Mutating a nanobody against the sulfur carrier protein ThiS

Target, ThiS from Bacteroidota: MNITINSKFLELPSNATLSQAILLHIGESAKGLAVALNAEVIPKANWDTQILYPNDQILIIKATQGG

Starting nanobody (VHH): QVQLVESGGGLVQPGGSLRLSCAASGSLSKYSVIGWYRQAPGKQRELVAHISSGGSTGYADSVKGRFTISRDNAKNTVYLQMNSLKPEDTAVYYCNEFAASEDDDDDDYLKAYMSWGQGTQVTVSS

Backbone model:
């Protein structure tokens, strides 16, 4: 299935979770991230259980310049 | 946290252009993405375009090459230039700040929030 992260398409298996999509996009641990799915903030505690559907839109903020 | 005010919506013929503005009434977060979303009748709200505090942009595939998001930091305003408008672009357009806080003493992820404008109607009809 296709979803987007920061408007870039990503191909995922059926039943993929938000946590799996984040790991694939970032390629490292989920440190210093904020994530929204379809215009709703998703807390980290829910990333492992959030199932993705075709055409889901994800935005990720990464604080790479923090102090 | 900030107030967002959209303007520039209206009625336009197919092939026409509009420029939407999103003015923020306070300081935007240093870790934020300003986005334009739209919602057509009977459809889910969808992300159309976004711009980060660092200036990185992204677009939904359906608007790529037709819409341009930009930012004027001196005016604290984000713009959406919409060209070559089609009937399927008809929707209420919402400006949004998706913002993250570094100040979280409980764990190592960023707390985040969203701030929404009231929306502006764009109608593309002959």
């Amino acid at each position: 299935m296709n979803i987007t992260i920061n408007s870039k398409f990503l191909e995922l298996p059926s039943n993929a979770t938000l946590s799996q999509a984040i790991l694939l996009h970032i390629g490292e641990s989920a440190k210093g991230l904020a994530v929204a799915l379809n215009a709703e903030v998703i807390p980290k505690a829910n990333w492992d259980t959030q199932i993705l559907y075709p055409n889901d839109q994800i935005l990720i903020i990464k604080a790479t310049q923090g102090g | 946290q900030v107030q967002l005010v959209e303007s520039g919506g209206g009625l336009v013929q197919p092939g026409g252009s509009l420029r939407l503005s999103c003015a923020a009434s306070g300081s935007l977060s240093k870790y934020s993405v300003i986005g334009w979303y739209r919602q057509a009748p009977g459809k889910q709200r969808e992300l159309v375009a976004h711009i980060s505090s660092g200036g990185s942009t992204g677009y939904a595939d359906s608007v790529k090459g037709r819409f341009t998001i930009s930012r004027d930091n001196a005016k604290n305003t984000v713009y959406l230039q919409m060209n070559s408008l089609k009937p399927e672009d008809t929707a209420v357009y919402y400006c949004n700040e998706f913002a993250a806080s570094e100040d979280d003493d409980d764990d190592d992820y960023l707390k985040a929030y969203m701030s929404w404008g009231q929306g502006t109607q764009v109608t593309v009809s002959s």

The site is a largely hydrophobic face of ThiS, formed by strand residues A34, V35, A36, L59 and I61 and bordered by loops carrying N6, S7, A39, V41 and A63. All structures and outcomes here are computed predictions, untested by experiment. Numbering is sequential along each chain, with no antibody scheme. Each step mutates the nanobody and is compared with the parent sequence, the best design so far, which changes only where stated.

1. What does Y31->R do in CDR1, where the tyrosine rests against target A63? Predicted binding is weaker. The variant cannot be placed reliably on the target; a flexible, charged chain may be a poor substitute for a ring beside alanine.

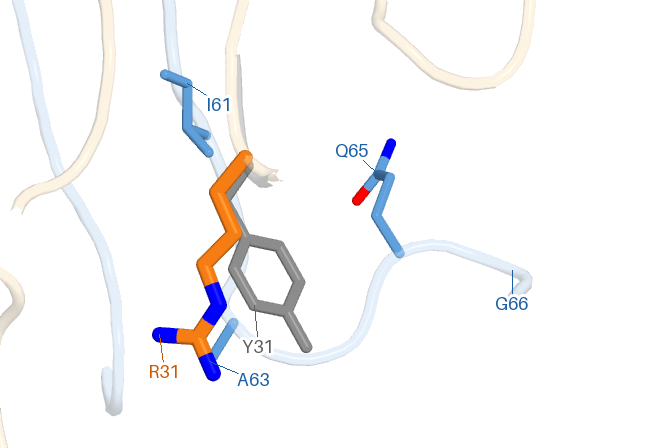
Y31->R near target I61, A63, Q65 and G66, with the old side chain gray, the new one orange and target residues blue. The close-ups each come from a single predicted structure, whose polar contacts are dashed; the discussion ignores those that don't recur across predictions.

2. CDR3 residue A99 only grazes target I61, so what comes of A99->M? Predicted binding is about the same. Methionine also just brushes I61, suggesting that its extra length finds nothing to fill.

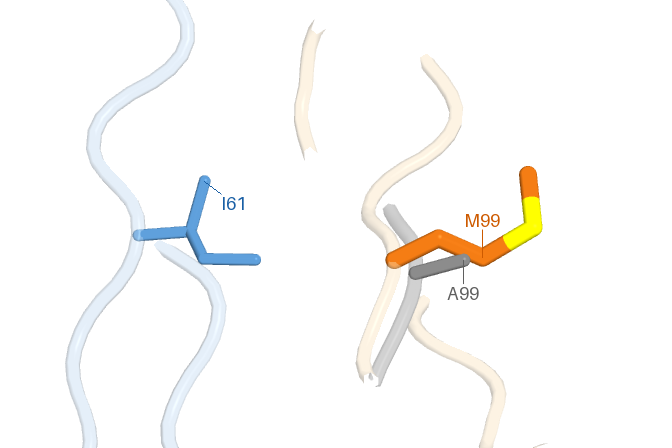
A99->M beside target I61.

3. In CDR2, H50 lies against target N6 and L59 and hydrogen bonds to S7 and the N6 backbone. How does H50->Y fare? It is predicted to impair binding. No dependable binding mode emerges, perhaps because the longer tyrosine cannot reproduce the hydrogen bonds of the histidine ring.

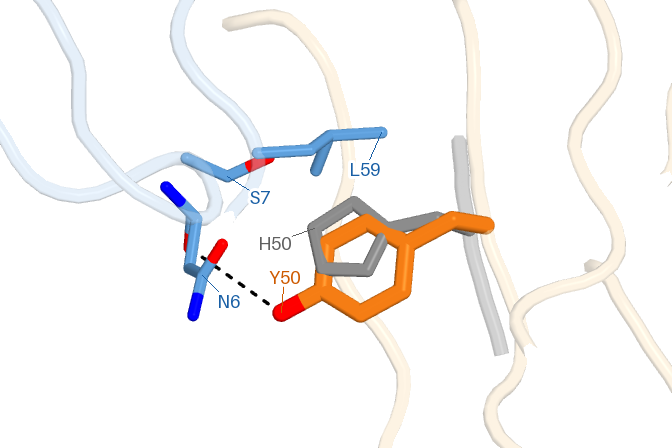
H50->Y with target N6, S7 and L59.

4. What follows from F98->L, at a CDR3 residue that covers target A34, V35, A36, V41, L59 and I61? Predicted binding is much weaker, and the arrangement of the complex becomes uncertain. Leucine is hydrophobic too, but probably cannot span this patch as a broad, flat ring does.

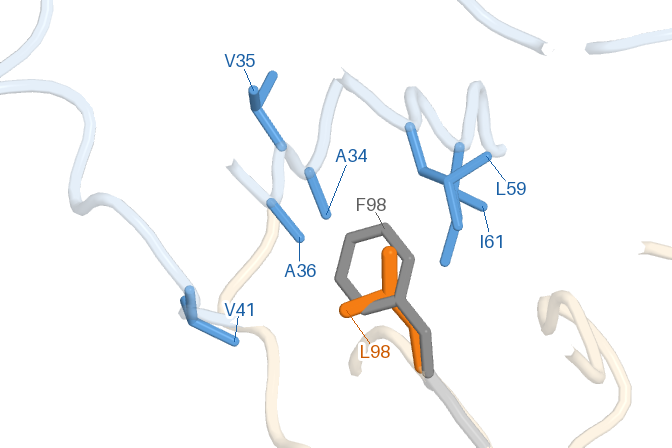
F98->L over target A34, V35, A36, V41, L59 and I61.

5. How does A99->F affect the light contact between alanine and target I61? The mutation is predicted to impair binding. The ring hardly reaches I61, and the neighboring binder residue A100 loses its own contact there. Since methionine is tolerated, rigid bulk may be what disturbs the loop.

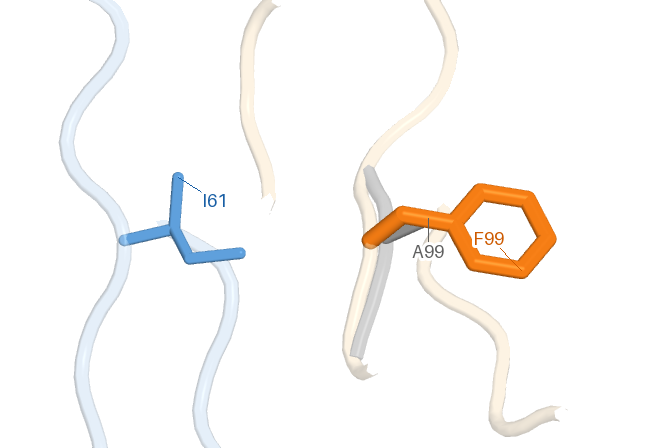
A99->F beside target I61.

6. Binder G58 in CDR2 skims target S7, while Y109 in CDR3 leans on target K44. What is the effect of G58->L/Y109->W? Predicted binding is weaker, with no well-defined placement. Both mutations add bulk, and either could be responsible.

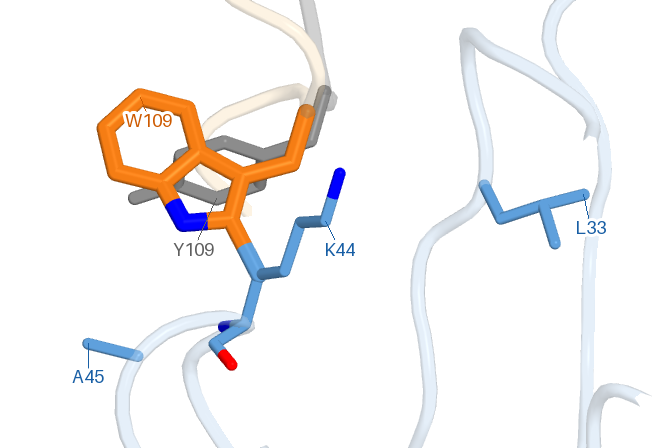
Y109->W near target L33, K44 and A45.

7. What about F98->S/A99->H, replacing the ring on the central hydrophobic patch and the alanine near target I61? Predicted binding is far weaker, and the model settles on no clear complex. A small, polar serine would leave the patch uncovered, which fits step 4, though histidine may contribute too.

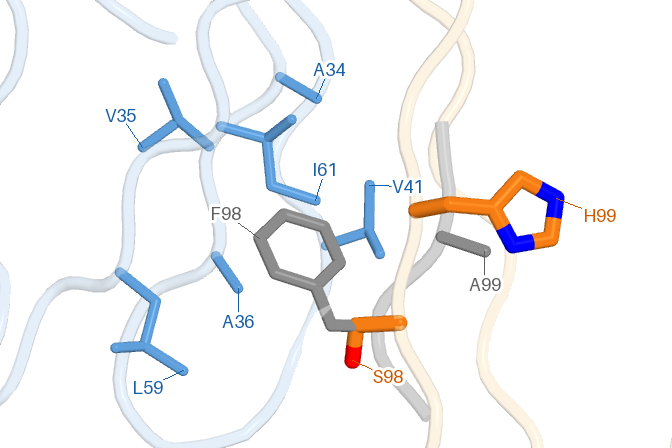
F98->S/A99->H laid onto the earlier design's pose, with target A34, V35, A36, V41, L59 and I61.

8. What happens with Y31->H, at the tyrosine resting on target A63? Predicted binding changes little. Histidine keeps the A63 contact, although binder A100 loses touch with I61. A smaller aromatic ring appears to serve where arginine does not.

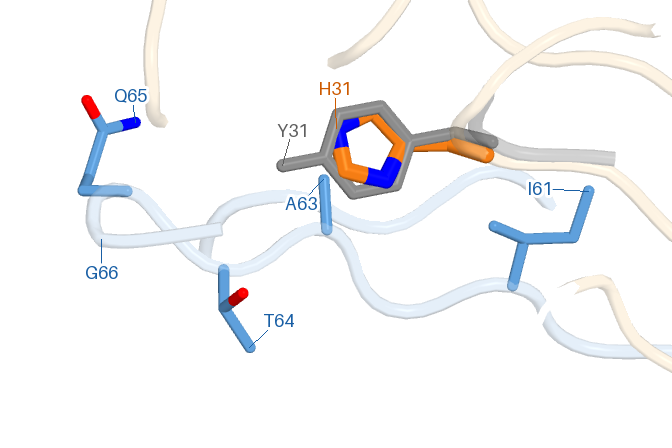
Y31->H near target I61, A63, T64, Q65 and G66.

9. How does the design respond to G58->K, where glycine makes only glancing contact with target S7? The mutation is predicted to impair binding severely, leaving the nanobody's position unresolved. Lysine may crowd this edge, bring a positive charge near target K8, or restrict a backbone that needs glycine's freedom.

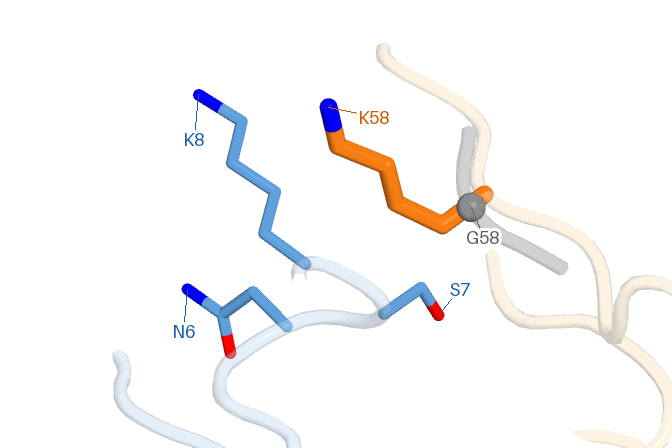
G58->K near target N6, S7 and K8.

10. CDR3 residue L110 sits against target G32, L33 and A63, with a backbone hydrogen bond to L33. What does L110->I bring? Predicted binding is stronger, and this variant becomes the parent sequence. Isoleucine keeps the G32 and L33 contacts but gives up A63 and the hydrogen bond. Binder D107 gains a backbone bond to G32, while Y109 leaves K44. Branching nearer the backbone may reseat the loop, though these exchanges do not clearly explain the gain.

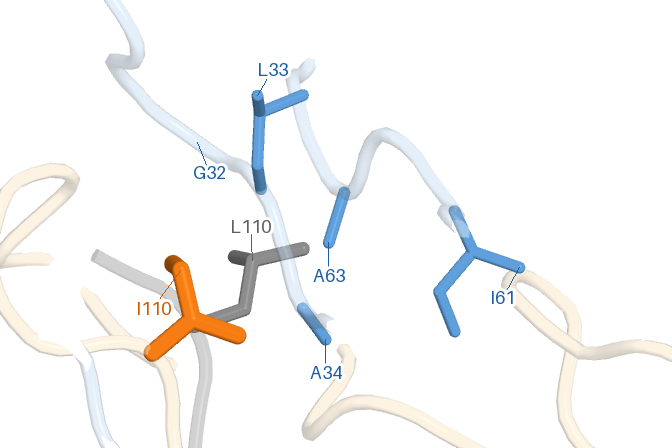
L110->I with target G32, L33, A34, I61 and A63.

11. In the new parent sequence, Y31 touches target A63 and also hydrogen bonds to Q65. Where does Y31->I lead? To weaker predicted binding. Isoleucine retains A63 but loses the Q65 bond, while binder I110 gains contacts with A34 and A63. As with arginine, the missing ring may matter.

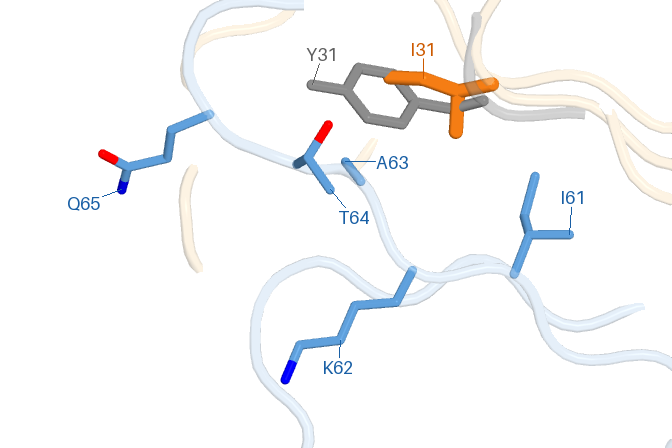
Y31->I near target I61, K62, A63, T64 and Q65.

12. What does Y31->W/M114->W do, given that Y31 meets target A63 and Q65 and CDR3 residue M114 lies on target A39? Predicted binding is much weaker, and no trustworthy pose is found. Tryptophan may be too large at either position; the pair does not reveal which.

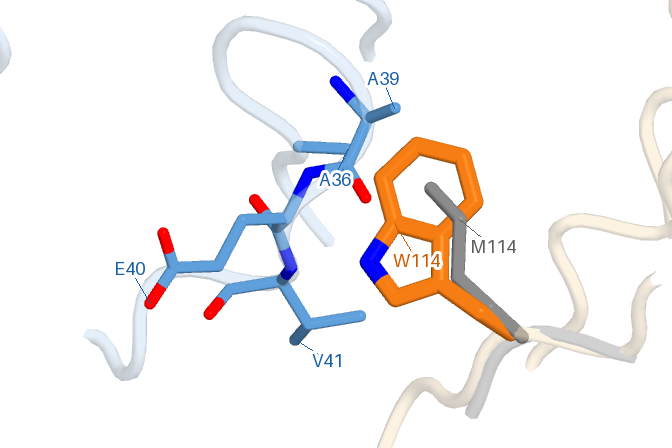
M114->W laid onto the earlier design's pose, with target A36, A39, E40 and V41.

13. Within CDR3, D108 forms a salt bridge with target K44, and A112 nestles against target V41. What comes of D108->H/A112->L? The pair is predicted to impair binding greatly, and the docking becomes uncertain. Losing the negative charge, crowding V41, or both could account for it.

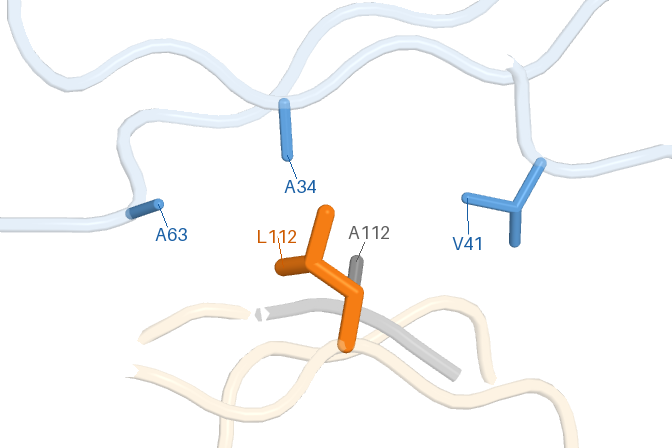
A112->L near target A34, V41 and A63.

14. How does Y31->F/Y59->L fare, changing the CDR1 tyrosine on target A63 and Q65 and a CDR2 tyrosine that brushes target S7? Predicted binding holds steady. F31 keeps A63 without the Q65 hydrogen bond, and binder L59 still skims S7. This suggests that the ring at 31 matters more than its hydroxyl.

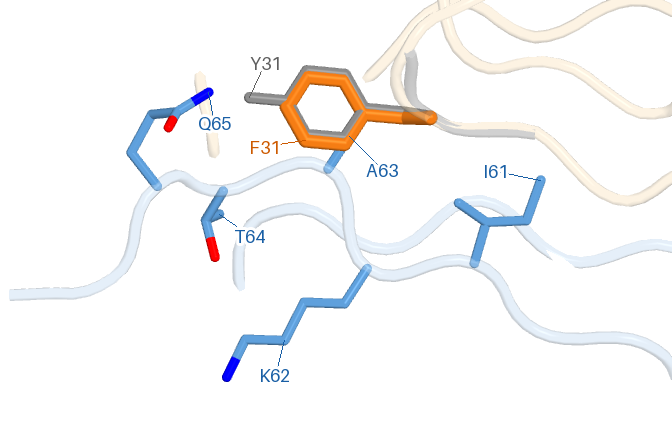
Y31->F near target I61, K62, A63, T64 and Q65.

15. CDR3 residue S101 has no lasting contact with the target. What does S101->D do? Predicted binding is essentially unchanged. Aspartate finds no partner either, so its charge probably faces solvent.

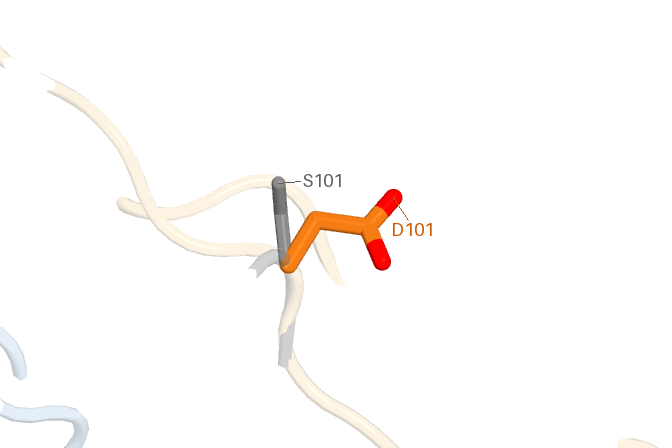
S101->D, with no target residue close enough to be drawn.

16. What is the result of Y59->I/A112->S, where binder Y59 grazes target S7 and A112 sits on target V41? Predicted binding stays about level. Binder I59 remains marginal at S7, S112 only lightly meets A34 and V41, and binder D107 loses its backbone bond to G32. A small side chain at 112 seems acceptable even when polar.

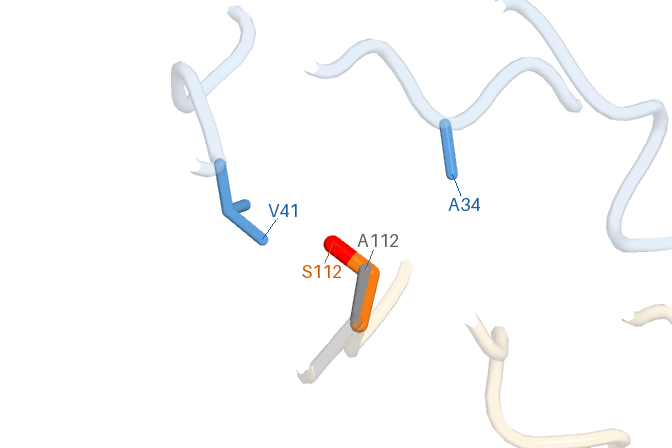
A112->S beside target A34 and V41.

17. In CDR3, E102 just reaches target Q65, and Y109 now has no steady contact. What does E102->Y/Y109->H do? It is predicted to improve binding, and both mutations are kept. Y102 lies along target A63, T64 and Q65 and forms backbone hydrogen bonds with T64 and G66. Binder A100 gains contact with A63 and a backbone bond to T64, Y31 shifts from A63 to K62, and D107 loses its bond to G32. CDR3 appears to pair with the target's C-terminal tail. H109 makes no steady contact, so Y102 is the likelier cause, but neither mutation is tested alone.

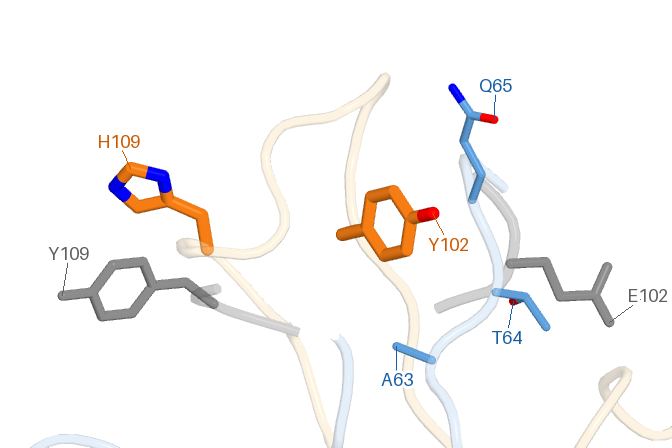
E102->Y/Y109->H with target A63, T64 and Q65, the old binder laid onto the new pose.

The best design overall carries E102->Y/Y109->H/L110->I. Its predicted binding is far stronger than that of the starting nanobody, and its modelled interface is moderately confident.

Final nanobody: QVQLVESGGGLVQPGGSLRLSCAASGSLSKYSVIGWYRQAPGKQRELVAHISSGGSTGYADSVKGRFTISRDNAKNTVYLQMNSLKPEDTAVYYCNEFAASYDDDDDDHIKAYMSWGQGTQVTVSS

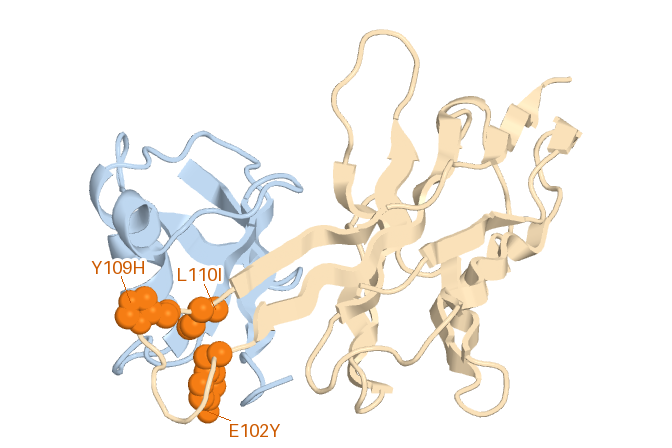
The whole final complex, with the target pale blue, the binder pale orange and side chains that differ from the start as orange spheres.

On this target, the predictions favor a broad aromatic ring at binder position 98, covering the hydrophobic strands, and a histidine at 50 that hydrogen bonds to the target's N6 and S7. Binder V33 and L47 extend the hydrophobic cover over target I61 and L59, and Y37, M114 and W116 surround target A39, although none of these is tested alone.

At the edges, they favor isoleucine over leucine at 110 near target G32, a modest aromatic ring (tyrosine, histidine or phenylalanine) at 31, glycine at 58 and probably a small residue at 112. They also favor a CDR3 that pairs its backbone with the target's tail, seen with Y102 and H109 together. Binder positions 59 and 101 appear tolerant.

The predictions argue against shrinking F98, putting tyrosine at 50 or phenylalanine at 99, and using arginine or isoleucine at 31 or lysine at 58. Added bulk at 112 and 114, near target V41 and A39, is also suspect, though that evidence comes only from paired mutations.